# Side-chain requirements for a minibinder against a DUF402 domain-containing protein

A surface that mixes charged and nonpolar groups poses a chemical problem: a binder must cover the nonpolar patches without stripping water from polar groups that it cannot pair. The site considered here, on a DUF402 domain-containing protein from Actinomycetes, sets aromatic and aliphatic side chains among arginines, lysines, histidines and carboxylates.

The target sequence, which may be one domain of the protein, is: MHIHPPKIEYFDLDAKSNTDPKGHLRGVEEYRLTGHGLYMYRPVTGHPHLSHFESWLLPAHGLRVTRQSWHPGHERDYDLYVDVVEISSSGSVWKTVDLYLDLVVRTGRSVTVLDTDELLTALDHGLIQADRAQWALETTYRAVAGIAAHGHDAVRWLAAQGTITTWRRR

The starting design, a helical minibinder of 75 residues, is: MTREERIEARLEILSKRVNALFDEFDKKYPSPMKHLAEFEFLDDLKEQTKEYAKEGNGEKAEEKLDEMESYLKSL

The predicted pose of the binder on its target:
């Protein structure tokens, strides 16, 4: 089992850059800051299947919601990837700390929780404490319940919570 | 065979090996978002491999490709 501390990313609005978990700066095509959170749209240069992705960082929910833009013929059967994250900001720099749990949303059909084993392993090895693990689980429970109660539609659930997300591609 | 023809032949061979490594990565990590940083690092190494090959430094290109393979095995 591969063991790692929580992955950290930075989002520098002024520099239009995203620092990935390995510490590499990646160029960002668009940041948009609203009362709901931070939107990022950037390319994945050279990827054979994925051309771009767009993410909403949503502090009120502890979620990063991502839609992938696929090269023609490489579309997947899910449309949203959701990370459970601690979100903070200082000036024009936002930070996420990934707490292992992810959701895959097939809008109108299902929501699936991933990587519970990674969370449990991290807790067992002291990489996170019980209070953060509990928060990640409770955040996941609320998202799953909310998405399911709204026809398995994450955007609709978020809108019902007063959180408006807009996307370049639908 | 000219220098330019040797470089082009090497680029073709390296491209096939690079594509095979990325195919292996894609099978191992079908969710791009979960392993995006790993992909982008592997792609950085690929670009370095191509640059060494274009410069005619086949030895460095091969070393970088070996680094790509080692990295993929370490995941």
């Amino acid at each position: 089992m591969h063991i790692h501390p929580p992955k950290i990313e930075y989002f520098d609005l002024d520099a239009k850059s995203n620092t990935d978990p390995k510490g590499h700066l990646r160029g960002v095509e668009e940041y948009r800051l609203t009362g709901h959170g931070l939107y990022m749209y950037r390319p994945v240069t050279g990827h054979p299947h994925l051309s771009h992705f767009e993410s909403w960082l949503l502090p009120a929910h502890g979620l990063r919601v991502t839609r992938q833009s696929w090269h023609p013929g490489h579309e997947r059967d899910y449309d949203l990837y959701v990370d459970v994250v601690e979100i903070s900001s200082s000036g024009s720099v936002w930070k996420t700390v990934d707490l292992y749990l992810d959701l895959v949303v097939r809008t109108g059909r299902s929501v699936t929780v991933l990587d519970t084993d990674e969370l449990l392993t991290a807790l067992d090895h002291g990489l996170i404490q019980a209070d953060r693990a509990q928060w990640a689980l409770e955040t996941t429970y609320r998202a799953v319940a909310g998405i399911a109660a709204h026809g398995h539609d994450a955007v609709r659930w978020l809108a019902a919570q007063g959180t408006i997300t807009t996307w370049r591609r639908r | 065979m000219t220098r330019e023809e040797r470089i082009e032949a090497r680029l073709e061979i390296l491209s096939k090996r690079v594509n095979a490594l990325f195919d292996e990565f894609d099978k191992k990590y079908p969710s791009p978002m979960k392993h995006l940083a790993e992909f982008e690092f592997l792609d950085d190494l690929k670009e370095q491999t191509k640059e060494y090959a274009k410069e005619g430094n086949g030895e460095k290109a091969e070393e970088k490709l070996d680094e790509m393979e080692s990295y993929l095995k370490s995941l």

All structures and binding effects described here come from computation, not from experiment. Each mutation is made in the binder, on the best design so far, and is judged against that design.

1. Mutating F to L at position 39, in helix 2, improves the modelled interface. The phenylalanine lies against target V44, G46, H47 and P48, whereas the leucine only grazes G46 and H47. Binder F22 now meets target H47 and P48, so the smaller residue may let helix 1 settle against this loop. The backbone hydrogen bond of binder P30 also moves from target R76 to Y78, and binder E38 loses its salt bridge to target K7. L39 is carried forward.

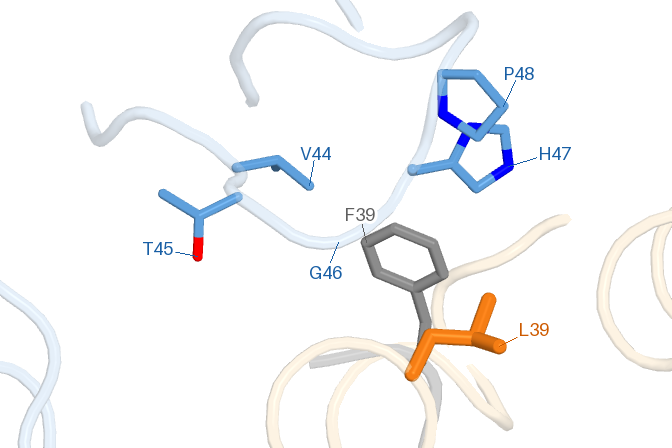
F to L at position 39, with the old side chain in gray, the new one in orange and target V44, G46, H47 and P48 in blue. Only one of the repeated predictions is pictured each time, with dashes for its possible hydrogen bonds; only those that persist from model to model count as bonds in the text.

2. With D to H at position 26, in helix 1, the modelled interaction is essentially unchanged. A salt bridge to target R76 becomes a hydrogen bond, and the ring rests against target H49. The added contact may offset the lost charge pairing. D26 stays.

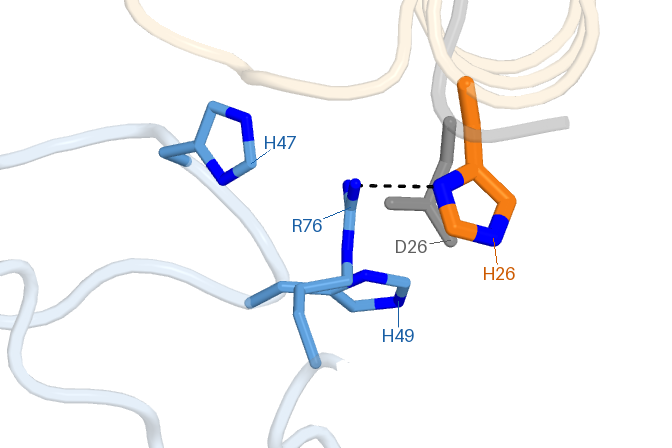
D to H at position 26, beside target H47, H49 and R76.

3. Changing E to Q at position 40, in helix 2, leaves the modelled interface about as it was. The glutamate forms salt bridges with target R26 and R42 and a hydrogen bond to the T45 backbone, but sits near the negative charge of target D20. The amide keeps that hydrogen bond and adds others to R42 and T45, so these bonds and the relief of repulsion plausibly balance the lost bridges. The mutation is not kept.

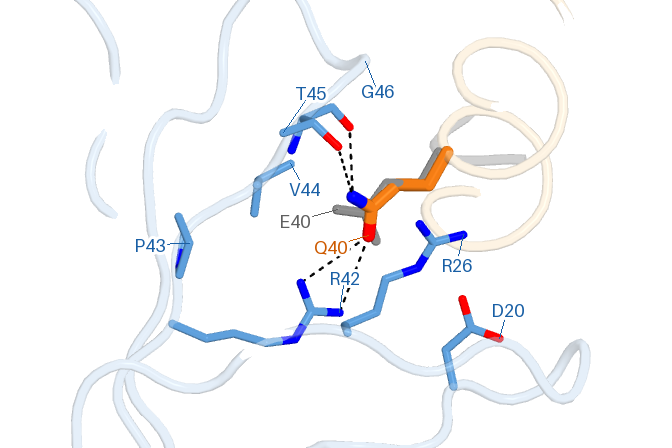
E to Q at position 40, among target D20, R26, R42 and T45.

4. E to L at position 40 also makes little difference to the modelled interaction. Leucine gives up the polar bonds and lies against target R26, V44 and G46, while new contacts form elsewhere with target M1 and L50. Nonpolar contact, with no charge near target D20, apparently compensates. E40 remains.

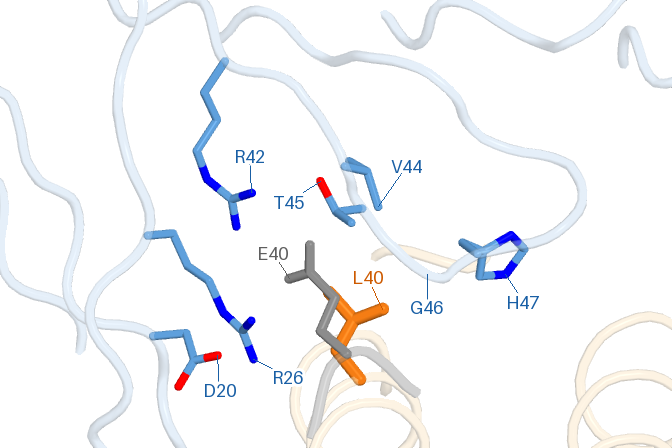
E to L at position 40, with target R26, R42, V44 and G46.

5. When L is changed to Q at position 36, in helix 2, the modelled interface deteriorates sharply. The leucine sits against target V44, H47 and F53, and the glutamine still reaches V44 and F53. The likely cost is burying a polar amide against side chains that offer no hydrogen bonds. Binder F22 also loses target H47 and P48, and binder M33 loses target Y81. The design is set aside.

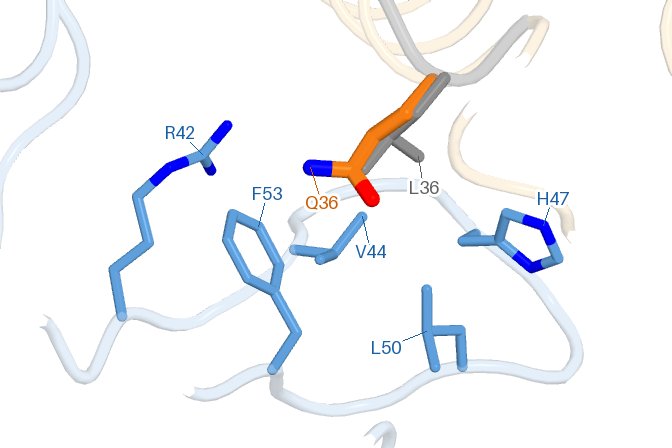
L to Q at position 36, near target V44, H47 and F53.

6. S to L at position 31, in the loop before helix 2, makes the modelled interaction weaker. The serine hydrogen-bonds to target Q68 and Y78 and touches Y81. Leucine contacts target Y78, Y81 and V104 but has no hydroxyl, and binder F22 and P32 both lose target H47. Nonpolar bulk seems a poor substitute for these hydrogen bonds, and S31 is retained.

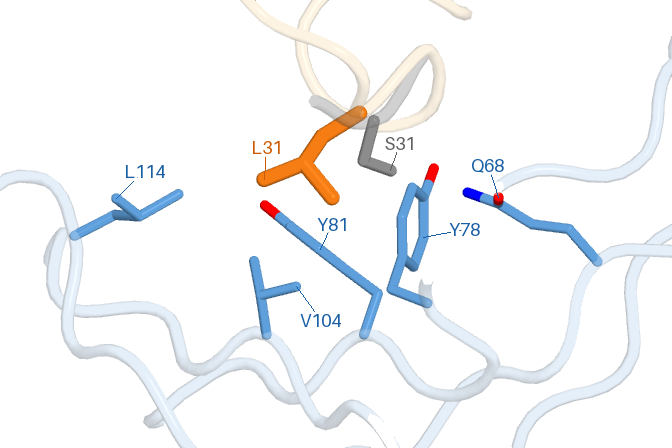
S to L at position 31, with target Q68, Y78, Y81 and V104.

7. On mutation of P to I at position 32, at the start of helix 2, the modelled interface deteriorates. Proline nestles among target H47, L50 and W70, of which isoleucine keeps only H47. The branched side chain probably fits this space less well than the compact ring, and it is not adopted.

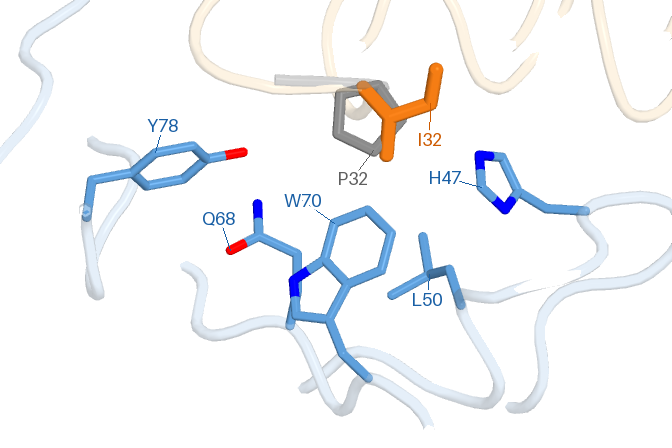
P to I at position 32, among target H47, L50 and W70.

8. P to A at position 32 leaves the modelled interaction at about the same strength. Alanine loses target L50 but holds H47 and W70. Comparison with isoleucine suggests that compactness and contact with W70 matter more than the proline ring itself. The best design so far keeps P32.

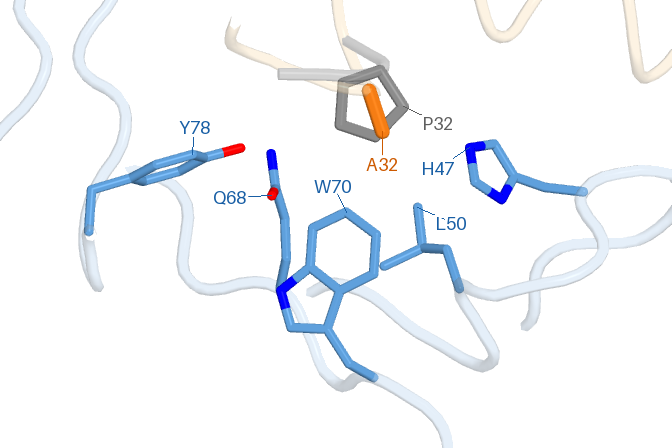
P to A at position 32, beside target H47, L50 and W70.

9. With L to W at position 36, the modelled interaction gets much weaker. The indole still meets target F53 but exchanges V44 and H47 for E9 and P21, and binder P30 loses its backbone hydrogen bond to target Y78. Tryptophan appears too large for the space that leucine fills. Together with glutamine, it suggests a site sensitive to both size and polarity. L36 stays.

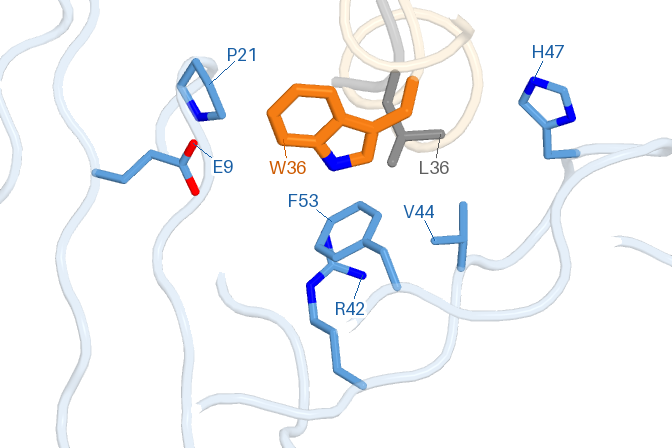
L to W at position 36, with target E9, P21, V44, H47 and F53.

10. Mutating F to Y at position 41, in helix 2, has no clear effect on the modelled interface. Either ring rests against target H24, and tyrosine also touches target K22. The hydroxyl seems to be accommodated without adding much, and the mutation is not carried forward.

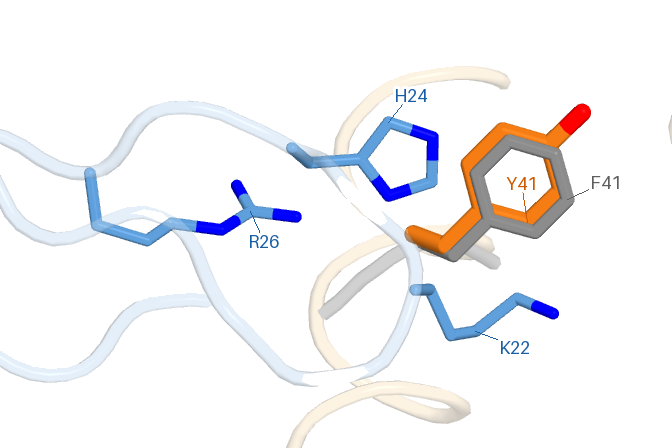
F to Y at position 41, near target K22, H24 and R26.

11. After M is changed to V at position 33, in helix 2, the modelled interaction gets weaker. Methionine extends to target F53, T66, Q68 and Y81, all on strands, whereas valine only brushes Q68. The shorter side chain presumably leaves this patch unfilled, and M33 is kept.

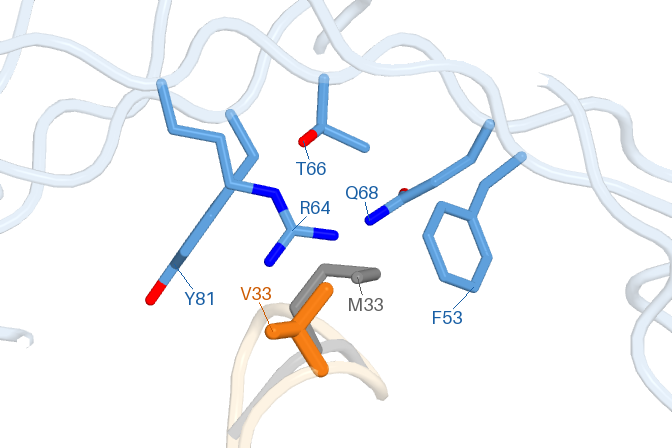
M to V at position 33, facing target F53, T66, Q68 and Y81.

12. E to D at position 40 causes the modelled interface to deteriorate. Aspartate still touches target R26 but loses the salt bridges to R26 and R42 and the hydrogen bond to the T45 backbone, while binder D43 loses target G46. Unlike glutamine and leucine, it leaves a negative charge near target D20, so it seems to bear the cost of glutamate without the benefits. It is discarded.

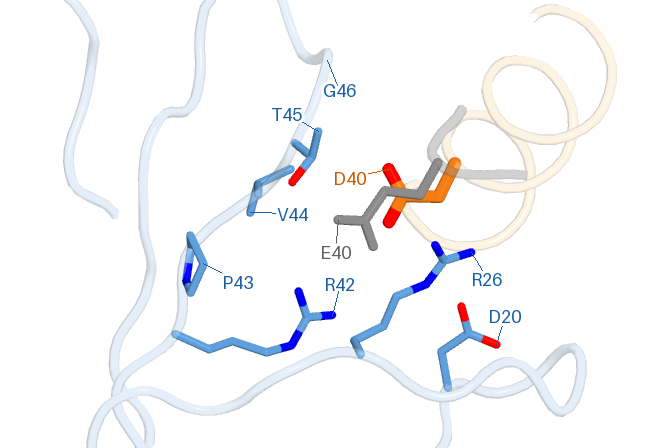
E to D at position 40, among target D20, R26, R42 and T45.

13. With P to A at position 30, in the loop before helix 2, the modelled interface holds steady. Contact with target V104 disappears, but the hydrogen bond to target Y78 survives. That bond comes from the binder's backbone, which may explain the tolerance. P30 remains.

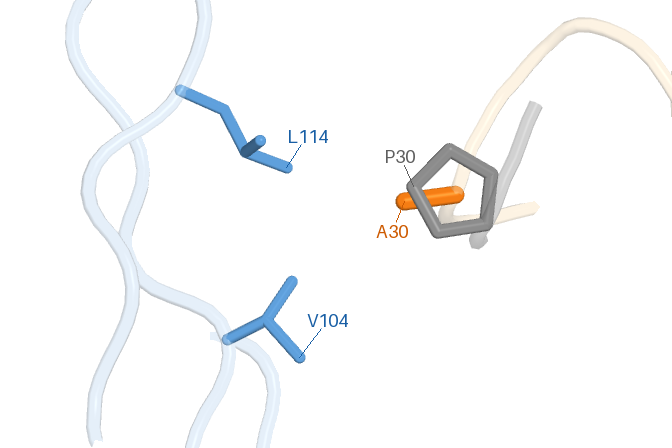
P to A at position 30, beside target V104 and L114.

14. Changing D to Y at position 44, in helix 2, weakens the modelled interaction. Aspartate forms a salt bridge with target R26, while tyrosine finds no lasting contact with the target. The uncompensated loss of that charge pair is the probable cause, and D44 is retained.

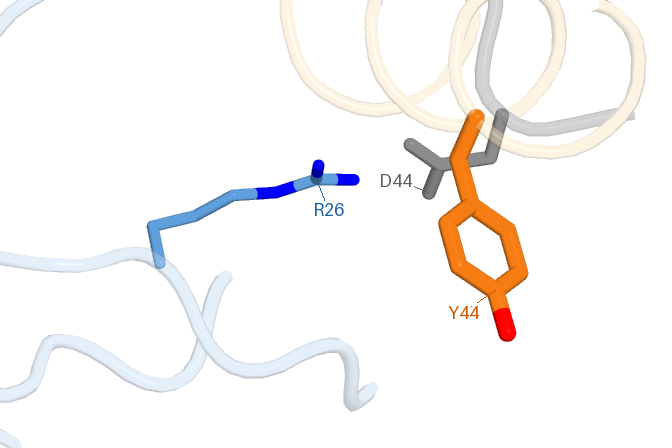
D to Y at position 44, with target R26.

15. K to E at position 16, in helix 1, leaves the modelled interaction much the same. Neither residue makes persistent contact with the target, which is probably why even a charge reversal has so little effect. The best design so far stands.

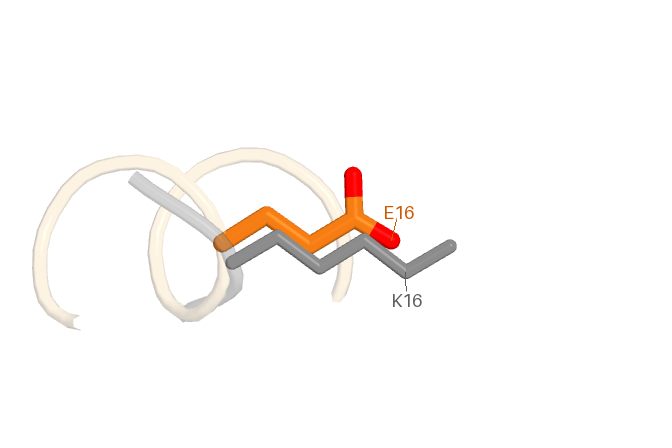
K to E at position 16, with no target residue close enough to be drawn.

16. When M is mutated to L at position 33, the modelled interface scarcely changes. Leucine keeps target F53, T66 and Q68 and loses only Y81. Set beside valine, this suggests that the position needs enough nonpolar reach to cover the patch, but not the sulfur or the Y81 contact. M33 stays.

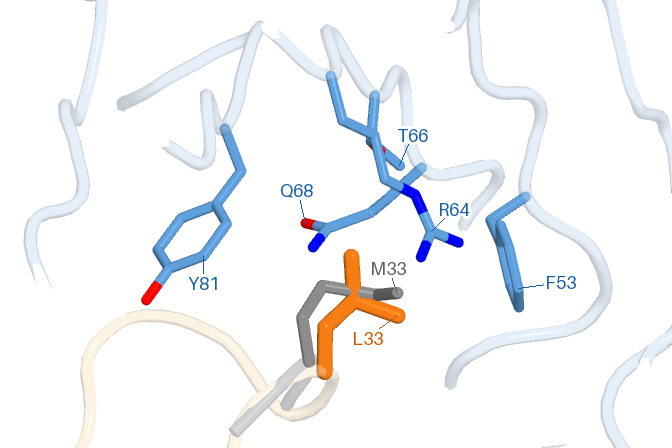
M to L at position 33, facing target F53, T66, Q68 and Y81.

17. S to M at position 31 gives a weaker modelled interaction. Methionine spreads over target Y78, Y81, V104 and L114 but forfeits the serine's hydrogen bonds to Q68 and Y78. As with leucine, binder F22 loses target H47 and P48, and binder P32 loses H47, so a larger nonpolar residue may also displace its neighbours. The mutation is dropped.

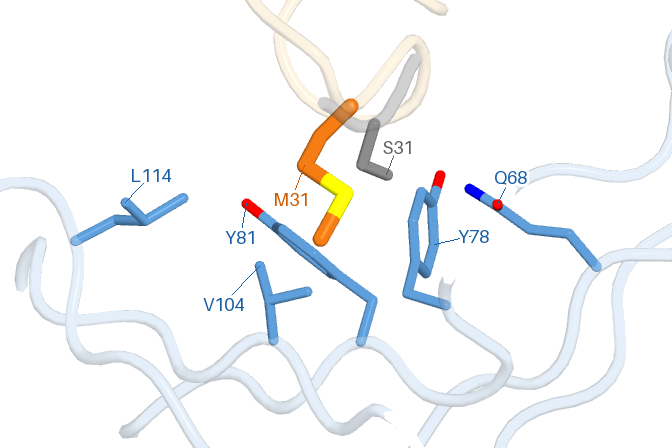
S to M at position 31, with target Q68, Y78, Y81, V104 and L114.

18. With F to V at position 22, in helix 1, the modelled interface improves. Valine keeps the phenylalanine's contacts with target H47 and P48 and gives up H49. Binder D26 gains a hydrogen bond to target H47, and binder L39 settles against target G46, which suggests that the smaller side chain allows a closer fit to this loop. V22 is carried forward.

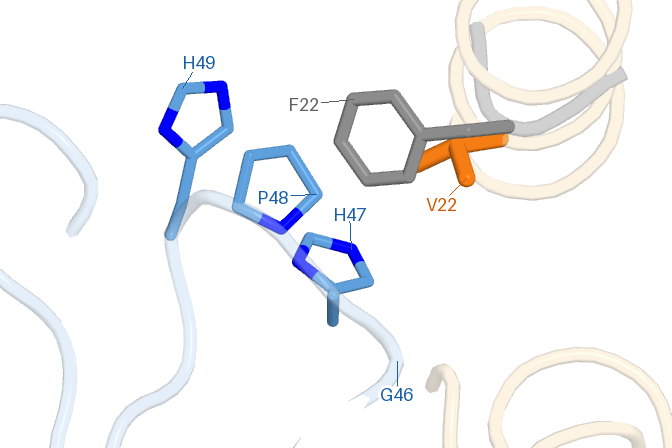
F to V at position 22, beside target G46, H47, P48 and H49.

The best design overall combines F to L at position 39 with F to V at position 22. Its modelled interface is greatly improved over that of the starting design and is predicted with confidence.

Its sequence is: MTREERIEARLEILSKRVNALVDEFDKKYPSPMKHLAELEFLDDLKEQTKEYAKEGNGEKAEEKLDEMESYLKSL

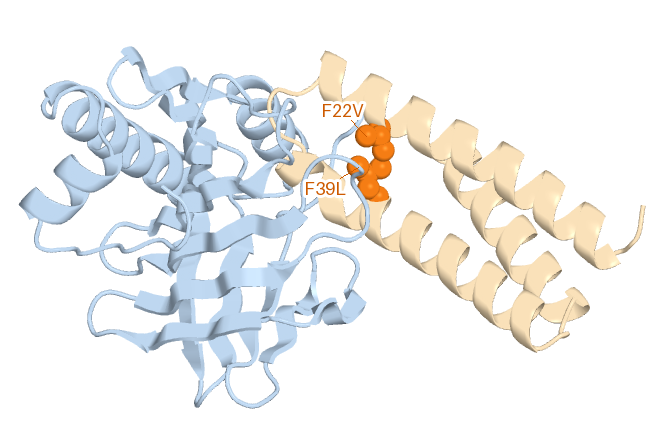
The whole final complex, with the target in pale blue, the binder in pale orange and the mutated side chains, V22 and L39, as orange spheres.

Against this target, the predictions favor an interface centred on the beginning of binder helix 2 and the loop before it. Position 36 is the most sensitive of those tested and calls for a medium-sized aliphatic side chain, leucine, against target V44 and F53. Position 33 needs the reach of methionine or leucine toward target F53, T66 and Q68. Position 32 suits a compact proline or alanine beside target W70, and position 31 a serine that hydrogen-bonds to target Q68 and Y78.

Around this core, the predictions prefer valine at binder position 22 and leucine at 39 to phenylalanine along the target loop from G46 to P48. They favor aspartate at position 44, paired with target R26, while position 40 accepts glutamate, glutamine or leucine. Binder K34 forms salt bridges with target D115 and E118, although no mutation tests their importance. The changes that the predictions disfavor are a polar or oversized residue at 36, nonpolar bulk at 31, isoleucine at 32, shortening to valine at 33 or to aspartate at 40, and loss of the charge pair at 44.